# Antibody variants against a Ner winged helix-turn-helix protein

The target is a Ner winged helix-turn-helix DNA-binding domain-containing protein from unclassified Zetaproteobacteria.

Target sequence: MKPVQIKAALILTGRSQIDIANDLGVHVSRVNEVINNRSANKRIRIAIAKIVEKDVKAIWPDEAYRRPNGRIIEPARAAA

Starting antibody Fv, numbered sequentially along each chain: VH: EVQLQESGPSLVKPSQTLSLTCSVTGDSITSQRWSWIRKFPGNKLEYMGYINQAGDAYYHPSLKSRISITRDTSKNQHYLQLSSVTTEDTATYYCANHAGEYWGEGTLVTVSA VL: DIVLTQSPATLSVTPGDSVSLSCRASQSVDFFLHWYQQKSHESPRLLIKYARTRVSGIPSRFSGSGSGTDFTLSINSVETEDFGMYFCQQTFEDPRTFGGGTKLEIK

Structure prediction before any mutation:
Amino acid sequence: MKPVQIKAALILTGRSQIDIANDLGVHVSRVNEVINNRSANKRIRIAIAKIVEKDVKAIWPDEAYRRPNGRIIEPARAAA
Amino acid sequence: EVQLQESGPSLVKPSQTLSLTCSVTGDSITSQRWSWIRKFPGNKLEYMGYINQAGDAYYHPSLKSRISITRDTSKNQHYLQLSSVTTEDTATYYCANHAGEYWGEGTLVTVSA
Amino acid sequence: DIVLTQSPATLSVTPGDSVSLSCRASQSVDFFLHWYQQKSHESPRLLIKYARTRVSGIPSRFSGSGSGTDFTLSINSVETEDFGMYFCQQTFEDPRTFGGGTKLEIK
């Protein structure tokens, strides 16, 4: 999914990025980085997937990440 | 407003297949994940499984050999089948959305010889 | 399977009392812990999702707290309509599991 689609799905659930950050005990910037494809943080990705009721792979297929310079980040491998 | 209603027989004999229907109104069944949950005598709740937006089903491991969750998108219904039932399958069966926001009224199914 | 242990099994109170219901998980579920109310002859009703988020339309006297393995549902000034069963549920790991419940009853 594109970042705007992930943000829209979260809005429909009634949970903000700040709510997620507080629940995970992380700064909201860490959640924002994952939504904007700048981080492959597994714990945050799993949390977002559960909240929006979709599979992690449906949200972040292998090509979902970009670096600030526009290059695609190698996808994080699932640990299970 | 989303509403769910379970339907099916209230009495099933041991070794038969329990078959239930969940009818959904107020939303398309392809827009969400939909679950089956049962409540045993003594207030024990068991999550049985769900069907996702693509139609793929996911099951409790203890039930995997005898459970099937399917849907008919044209009727806006999803279905539970539980084969080889015993008296231990006597419970009130609920359908719900996966997030737990909407539940059917529940239907008591008794398994008795 | 993650076991959720609710205590006490029964809690007898007078309307107007404030109460706390405990749910303990056999391993961490992070914040993926939810609270349901079930009154006699009714379906479960979601009260609190993700440990502390009150569902829209749920009275403000209901609140949730905790993370990891130890969770609490609090009811400030219990009303007569609050009596019934309360269940916690984890959605951190499949299979999803429920606690055994706490019965809130009139003293």

All structures and binding outcomes here are computational estimates, and none has been measured.

## Heavy Arg33 and the light CDR-L1 phenylalanines

The first mutant has glutamine in place of both heavy Arg33 and heavy Ala99, and is a far poorer predicted binder than the start. Arg33 lies against target Glu53 and Lys54, hydrogen-bonds to the Glu53 backbone and forms a salt bridge with Asp55, while Ala99 only grazes Glu53. The mutant cannot be placed reliably, but losing a positive charge beside this acidic loop is a plausible cost.

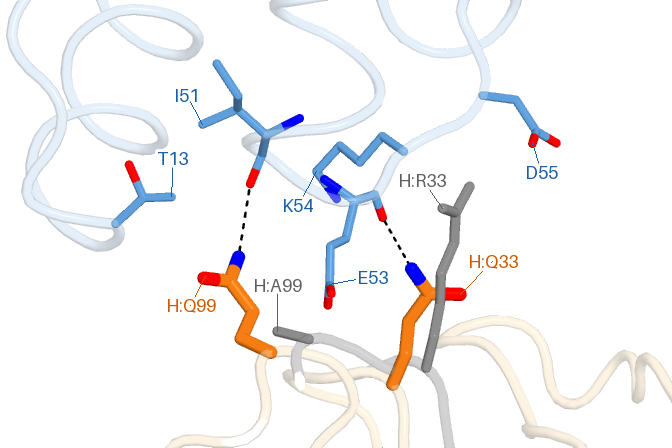
Glutamine at heavy 33 and 99 with target Thr13, Ile51, Glu53, Lys54 and Asp55; close-ups show old side chains gray, new ones orange and target residues blue. Here and below, any dashes link polar atoms that lie close in one sampled model; the text goes by what most predictions agree on, which may be fewer bonds.

Aspartate in place of heavy Tyr58, with leucine in place of light Phe31, ranks far worse. Phe31 rests on target Asp23, Leu24, Ala47 and Ile51, a largely nonpolar helical patch, and Tyr58 brushes target Asp55. No dependable pose emerges. Leucine may cover the patch poorly, or the new aspartate may repel Asp55.

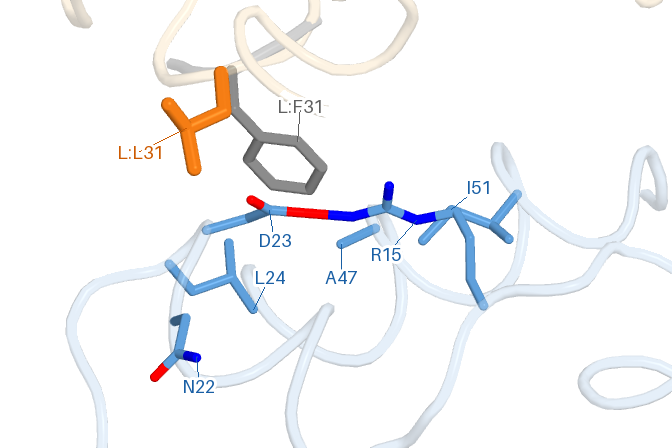
Leucine at light 31, overlaid on the parent pose, with target Arg15, Asn22, Asp23, Leu24, Ala47 and Ile51.

Glutamine in place of heavy Arg33, with glycine in place of heavy Ala99, is predicted to be harmful. Again the charge facing target Asp55 is removed and the pose is uncertain. The drop is smaller than with Gln99, suggesting limited room beside target Glu53.

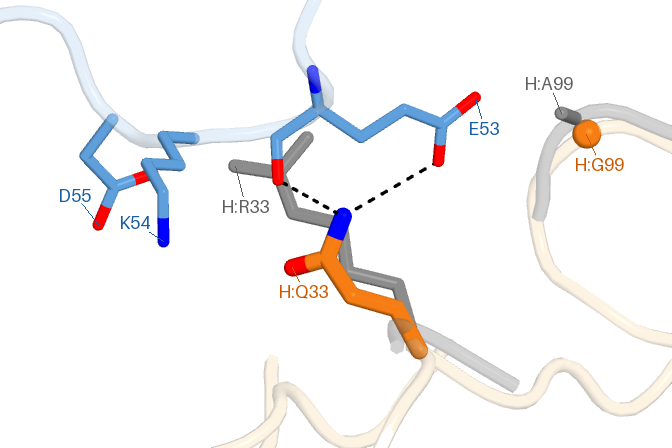
Glutamine at heavy 33 and glycine at heavy 99 with target Glu53, Lys54 and Asp55.

With isoleucine in place of light Phe32 and alanine in place of light Thr53, the mutant is computed to be strongly unfavorable. Phe32 lies against target Ala47 and Lys50, and Thr53 hydrogen-bonds to target Arg15. Alanine cannot make that bond and isoleucine changes the packing shape, but without a reliable pose the cause stays open.

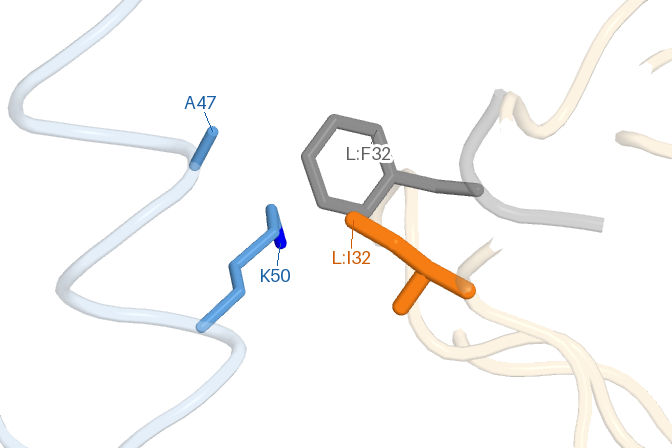
Isoleucine at light 32 with target Ala47 and Lys50.

Valine in place of both heavy Tyr58 and light Phe32 gives a much poorer predicted binder. The swaps remove rings beside target Asp55 and Lys50, respectively, and leave the pose unresolved. Valine, like isoleucine, branches close to the backbone, which may fit poorly at light 32.

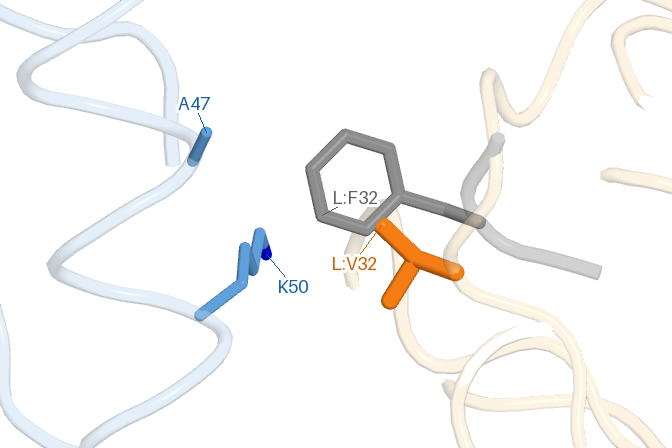
Valine at light 32 with target Ala47 and Lys50.

## CDR-L3 and CDR-H1 around target Lys50 and Glu53

Isoleucine in place of light Thr91, with tyrosine in place of light Arg96, is predicted to be beneficial. Position 91 keeps its backbone hydrogen bond to target Lys50. Arg96 had a salt bridge with target Glu53, whereas Tyr96 just reaches Lys50, and heavy Arg33 now pairs with Glu53 as well as Asp55. Removing a positive charge near Lys50 while Glu53 finds another partner may explain the gain. Both swaps are carried forward in the best design so far.

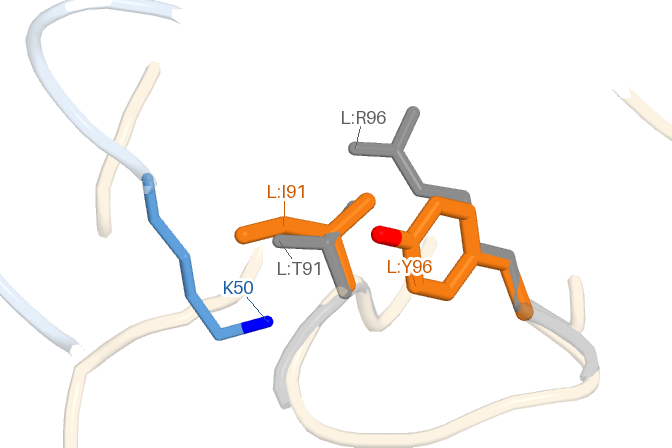
Isoleucine at light 91 and tyrosine at light 96 with target Lys50, the parent overlaid on the new pose.

Arginine in place of heavy Gln32, with glutamine in place of heavy Arg33, ranks worse than the best design so far. Gln32 had no lasting contact, and Arg32 forms a salt bridge with target Glu53. Gln33 still touches Glu53 but loses target Lys54 and Asp55. The pose shifts, heavy His98 leaves Glu53, and heavy Glu101 brings a like charge close to it. The relocated arginine apparently cannot replace the original network.

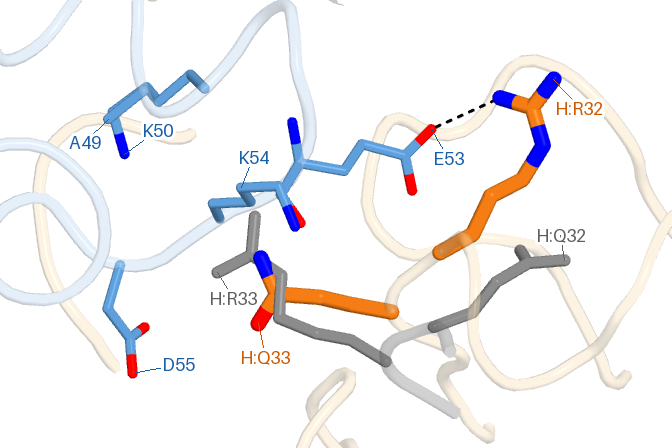
Arginine at heavy 32 and glutamine at heavy 33 with target Ala49, Lys50, Glu53, Lys54 and Asp55.

Glutamine in place of both heavy Arg33 and heavy Ala99, now on the best design so far, is predicted to be highly deleterious. Here Arg33 bridges target Glu53 and Asp55, and Ala99 sits against Glu53. No trustworthy pose results; lost charge pairing and crowding could both contribute.

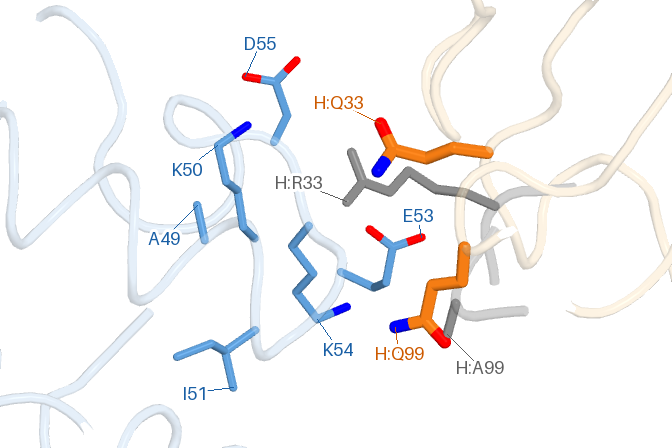
Glutamine at heavy 33 and 99 with target Ala49, Lys50, Ile51, Glu53, Lys54 and Asp55.

## The light-chain aromatics on the target helices

A mutant with threonine in place of light Phe31 and glutamine in place of light Glu93 ranks much worse. Its pose is uncertain. Glu93 has no persistent contact, so suspicion falls on the small, polar threonine, which is unlikely to cover target Leu24, Ala47 and Ile51 as the ring does.

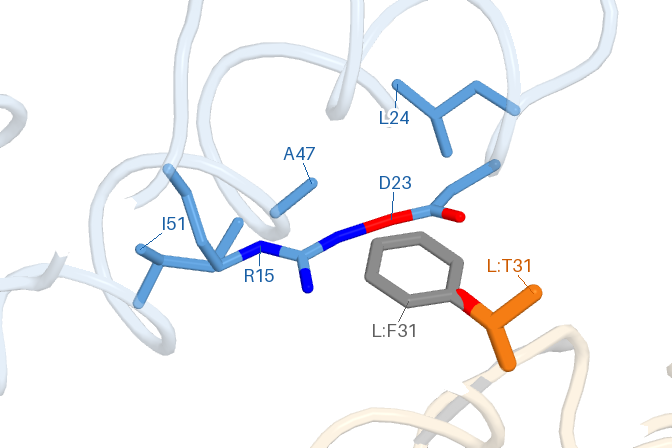
Threonine at light 31, overlaid on the parent pose, with target Arg15, Asp23, Leu24, Ala47 and Ile51.

Asparagine in place of heavy Asp56, with tyrosine in place of light Phe32, is computed to be unfavorable. Neither residue at heavy 56 engages the target steadily. Tyr32 keeps the packing on target Lys50 but loses Ala47, and light Phe31 slips off target Ile51. The added hydroxyl may disturb the fit of the neighboring rings.

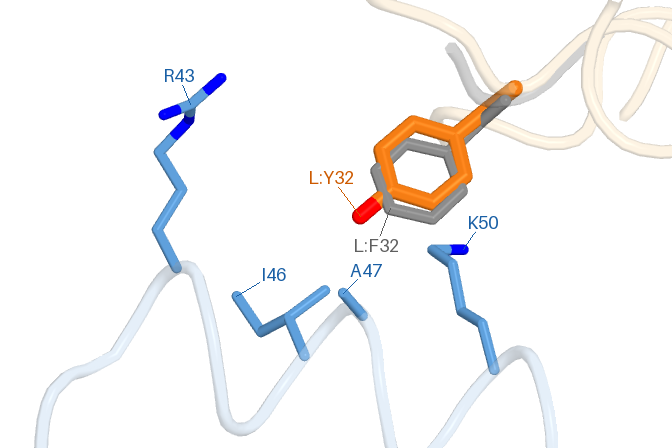
Tyrosine at light 32 with target Arg43, Ile46, Ala47 and Lys50.

Leucine in place of heavy Ala99 and tyrosine in place of light Phe31 are together predicted to be very harmful. Both enlarge residues already seated on the target, Ala99 on Glu53 and Phe31 on the patch around Leu24. The mutant has no reliable pose, and crowding at either site or a buried hydroxyl could be responsible.

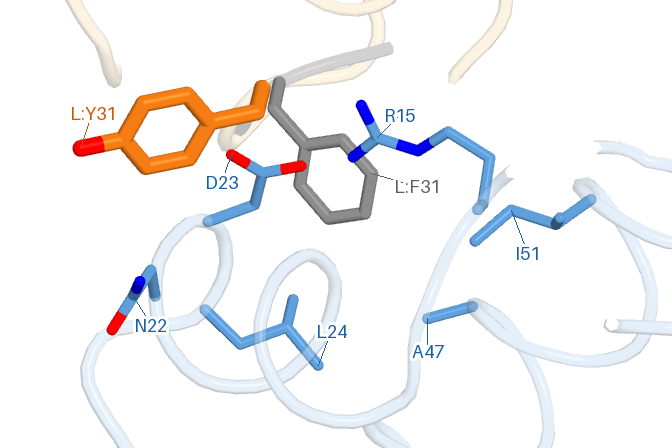
Tyrosine at light 31 with target Arg15, Asn22, Asp23, Leu24, Ala47 and Ile51.

Valine in place of heavy Tyr59, with lysine in place of light Tyr50, makes a far poorer predicted binder. Heavy Tyr59 has no steady contact, but light Tyr50 lies on target Arg15 and Ile51 and hydrogen-bonds to the target Lys50 backbone. Though the new pose is unresolved, lysine would probably sacrifice that packing and put a positive charge beside Arg15.

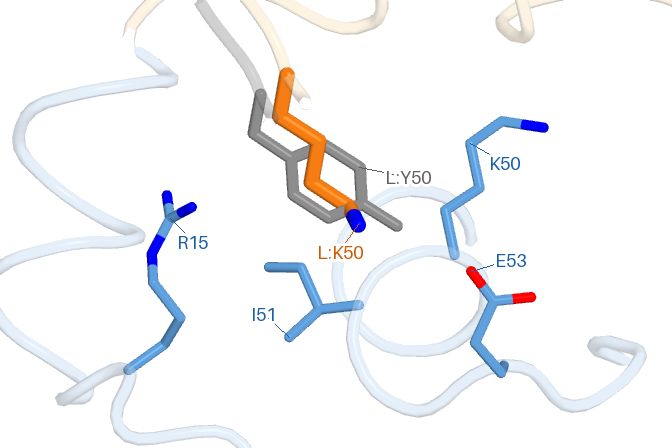
Lysine at light 50 with target Arg15, Lys50, Ile51 and Glu53.

## CDR-H3, heavy Tyr50 and the interface rim

Arginine in place of heavy His98, with leucine in place of light Phe32, ranks better. His98 touched and hydrogen-bonded to target Glu53, whereas Arg98 sits near the like-charged target Lys50. Leu32 keeps Phe32's packing on Lys50 but not on Ala47. Heavy Tyr50 gains a hydrogen bond to target Asp55 and light Tyr96 one to Lys50, while light Tyr50 and Phe92 lose their backbone-mediated bonds with Lys50. These mixed changes do not clearly explain the gain. Both swaps join the best design so far.

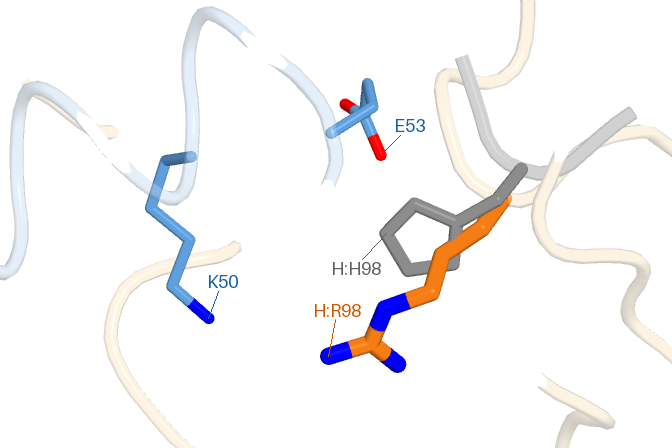
Arginine at heavy 98 with target Lys50 and Glu53.

With lysine in place of heavy Tyr50 and glutamate in place of light Arg52, the mutant ranks far worse. Tyr50 had hydrogen-bonded to target Asp55, and Arg52 had paired with target Asp23. The antibody adopts a different pose, with its new lysine bridging to target Glu53 and its glutamate to target Arg43. These new salt bridges apparently do not compensate for the original arrangement.

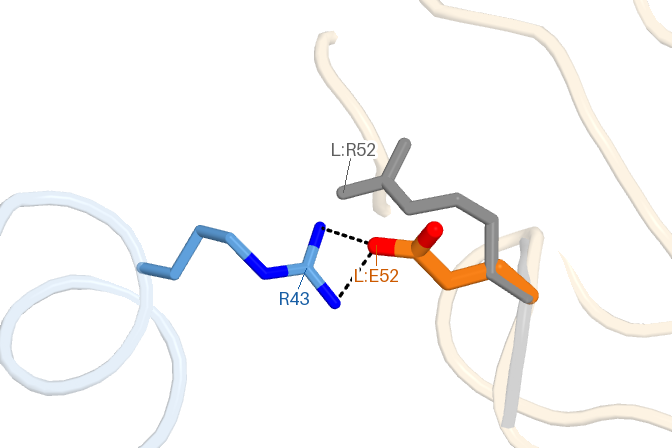
Glutamate at light 52 with target Arg43, the parent overlaid on the new pose.

Lysine in place of heavy Tyr50, with glutamate in place of light Asp30, is predicted to be strongly deleterious. Glu30 preserves the salt bridge with target Arg43, but the lysine loses target Asp55 and only skims target Ala80. Heavy Arg33 also loses its bond to the target Glu53 backbone. Heavy Arg98 trades target Lys50 for a salt bridge with Glu53, and light Tyr50 and Phe92 regain their bonds with Lys50, without rescuing the mutant. Removing heavy Tyr50 is the likelier cost.

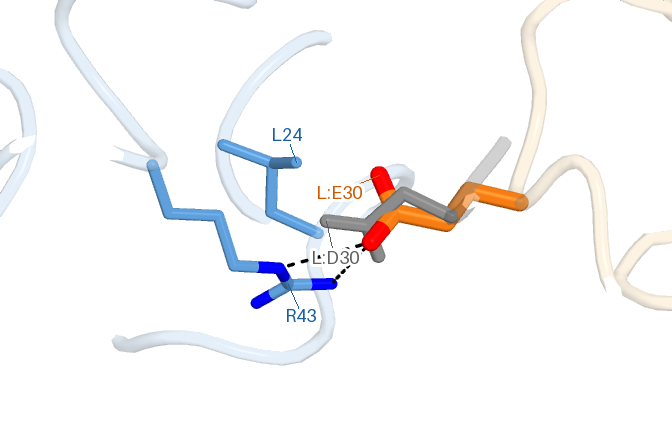
Glutamate at light 30 with target Leu24 and Arg43.

Tryptophan in place of both heavy Arg98 and light Phe92 is computed to be highly unfavorable. Trp98 removes the like-charge pairing and lies on target Lys50 and Glu53. Trp92 presses on target Arg43 and Ile46, where Phe92 only brushed Ile46 and Lys50. However, the pose shifts, and Glu53 loses its salt bridge with heavy Arg33 and its packing with heavy Ala99. The bulky rings may gain surface by displacing more useful contacts.

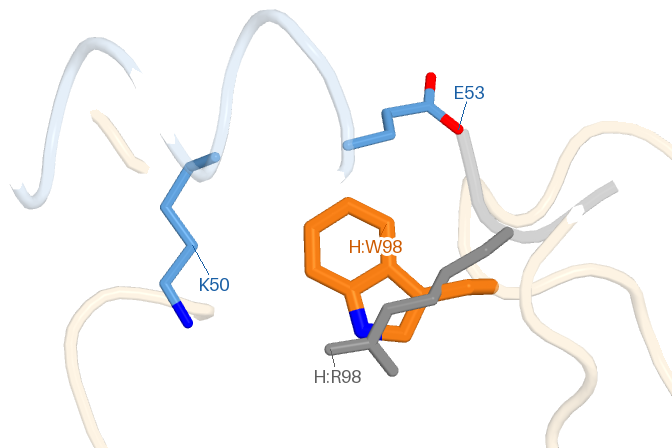
Tryptophan at heavy 98 with target Lys50 and Glu53.

Leucine in place of light Phe92, with aspartate in place of light Glu93, yields a better predicted binder. Leu92 grazes target Ile46 and Lys50 much as Phe92 did, and neither acid at 93 makes a lasting contact. Heavy Tyr50 now also packs against target Asp55. The smaller side chains may let the antibody settle, though the contacts explain little. Both swaps are kept.

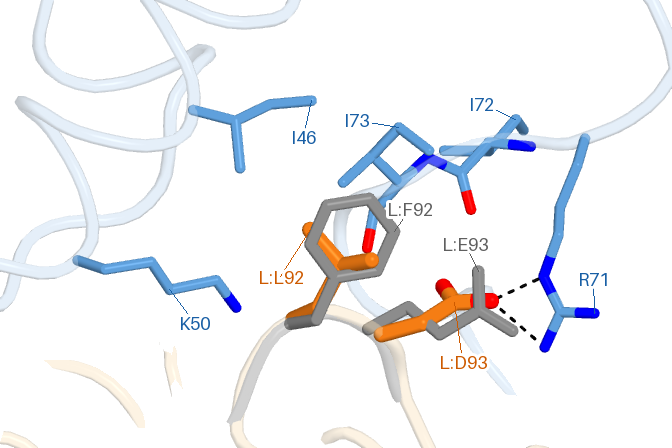
Leucine at light 92 and aspartate at light 93 with target Ile46, Lys50, Arg71, Ile72 and Ile73, the parent overlaid on the new pose.

## The whole interface

This mutant is the best overall, a far better predicted binder than the start, with a confidently modelled interface. It carries heavy Arg98 and light Leu32, Ile91, Leu92, Asp93 and Tyr96, introduced in pairs whose members were never tested separately.

Final sequence: VH: EVQLQESGPSLVKPSQTLSLTCSVTGDSITSQRWSWIRKFPGNKLEYMGYINQAGDAYYHPSLKSRISITRDTSKNQHYLQLSSVTTEDTATYYCANRAGEYWGEGTLVTVSA VL: DIVLTQSPATLSVTPGDSVSLSCRASQSVDFLLHWYQQKSHESPRLLIKYARTRVSGIPSRFSGSGSGTDFTLSINSVETEDFGMYFCQQILDDPYTFGGGTKLEIK

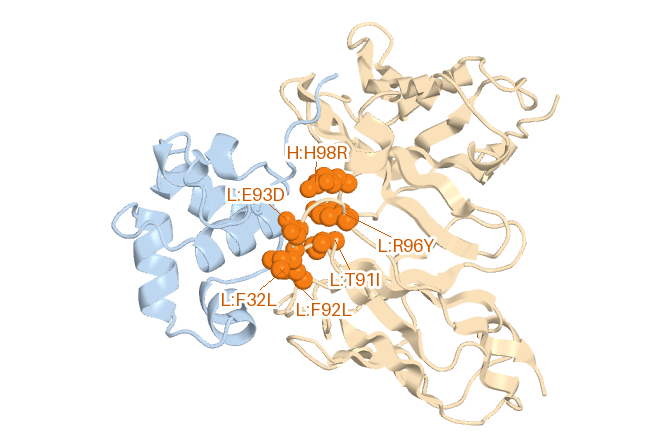
The final complex, with the target pale blue, the antibody pale orange and side chains that differ from the start as orange spheres.

At the target's Glu53–Asp55 loop, the predictions favor arginine at heavy 33, a small alanine at heavy 99, and hydrogen bonds from heavy Tyr50, Asn52 and Gln53. On the helices, they favor phenylalanine at light 31 over target Leu24, Ala47 and Ile51, and tyrosine at light 50 against target Arg15 and Ile51. Target Lys50 is best served by leucine at light 32 and hydrogen bonds from light Tyr96 and the light Ile91 backbone. At the rim, light Asp30 and Arg52 supply opposite charges to target Arg43 and Asp23, and light Thr53 hydrogen-bonds to target Arg15.

With the caution that every swap had a partner, the predictions argue against replacing heavy Arg33, light Phe31 or either Tyr50. They also disfavor valine, isoleucine or tyrosine at light 32, larger residues at heavy 99, and paired tryptophans at heavy 98 and light 92. New salt bridges or extra packing are not favored when they move the antibody off its existing contacts.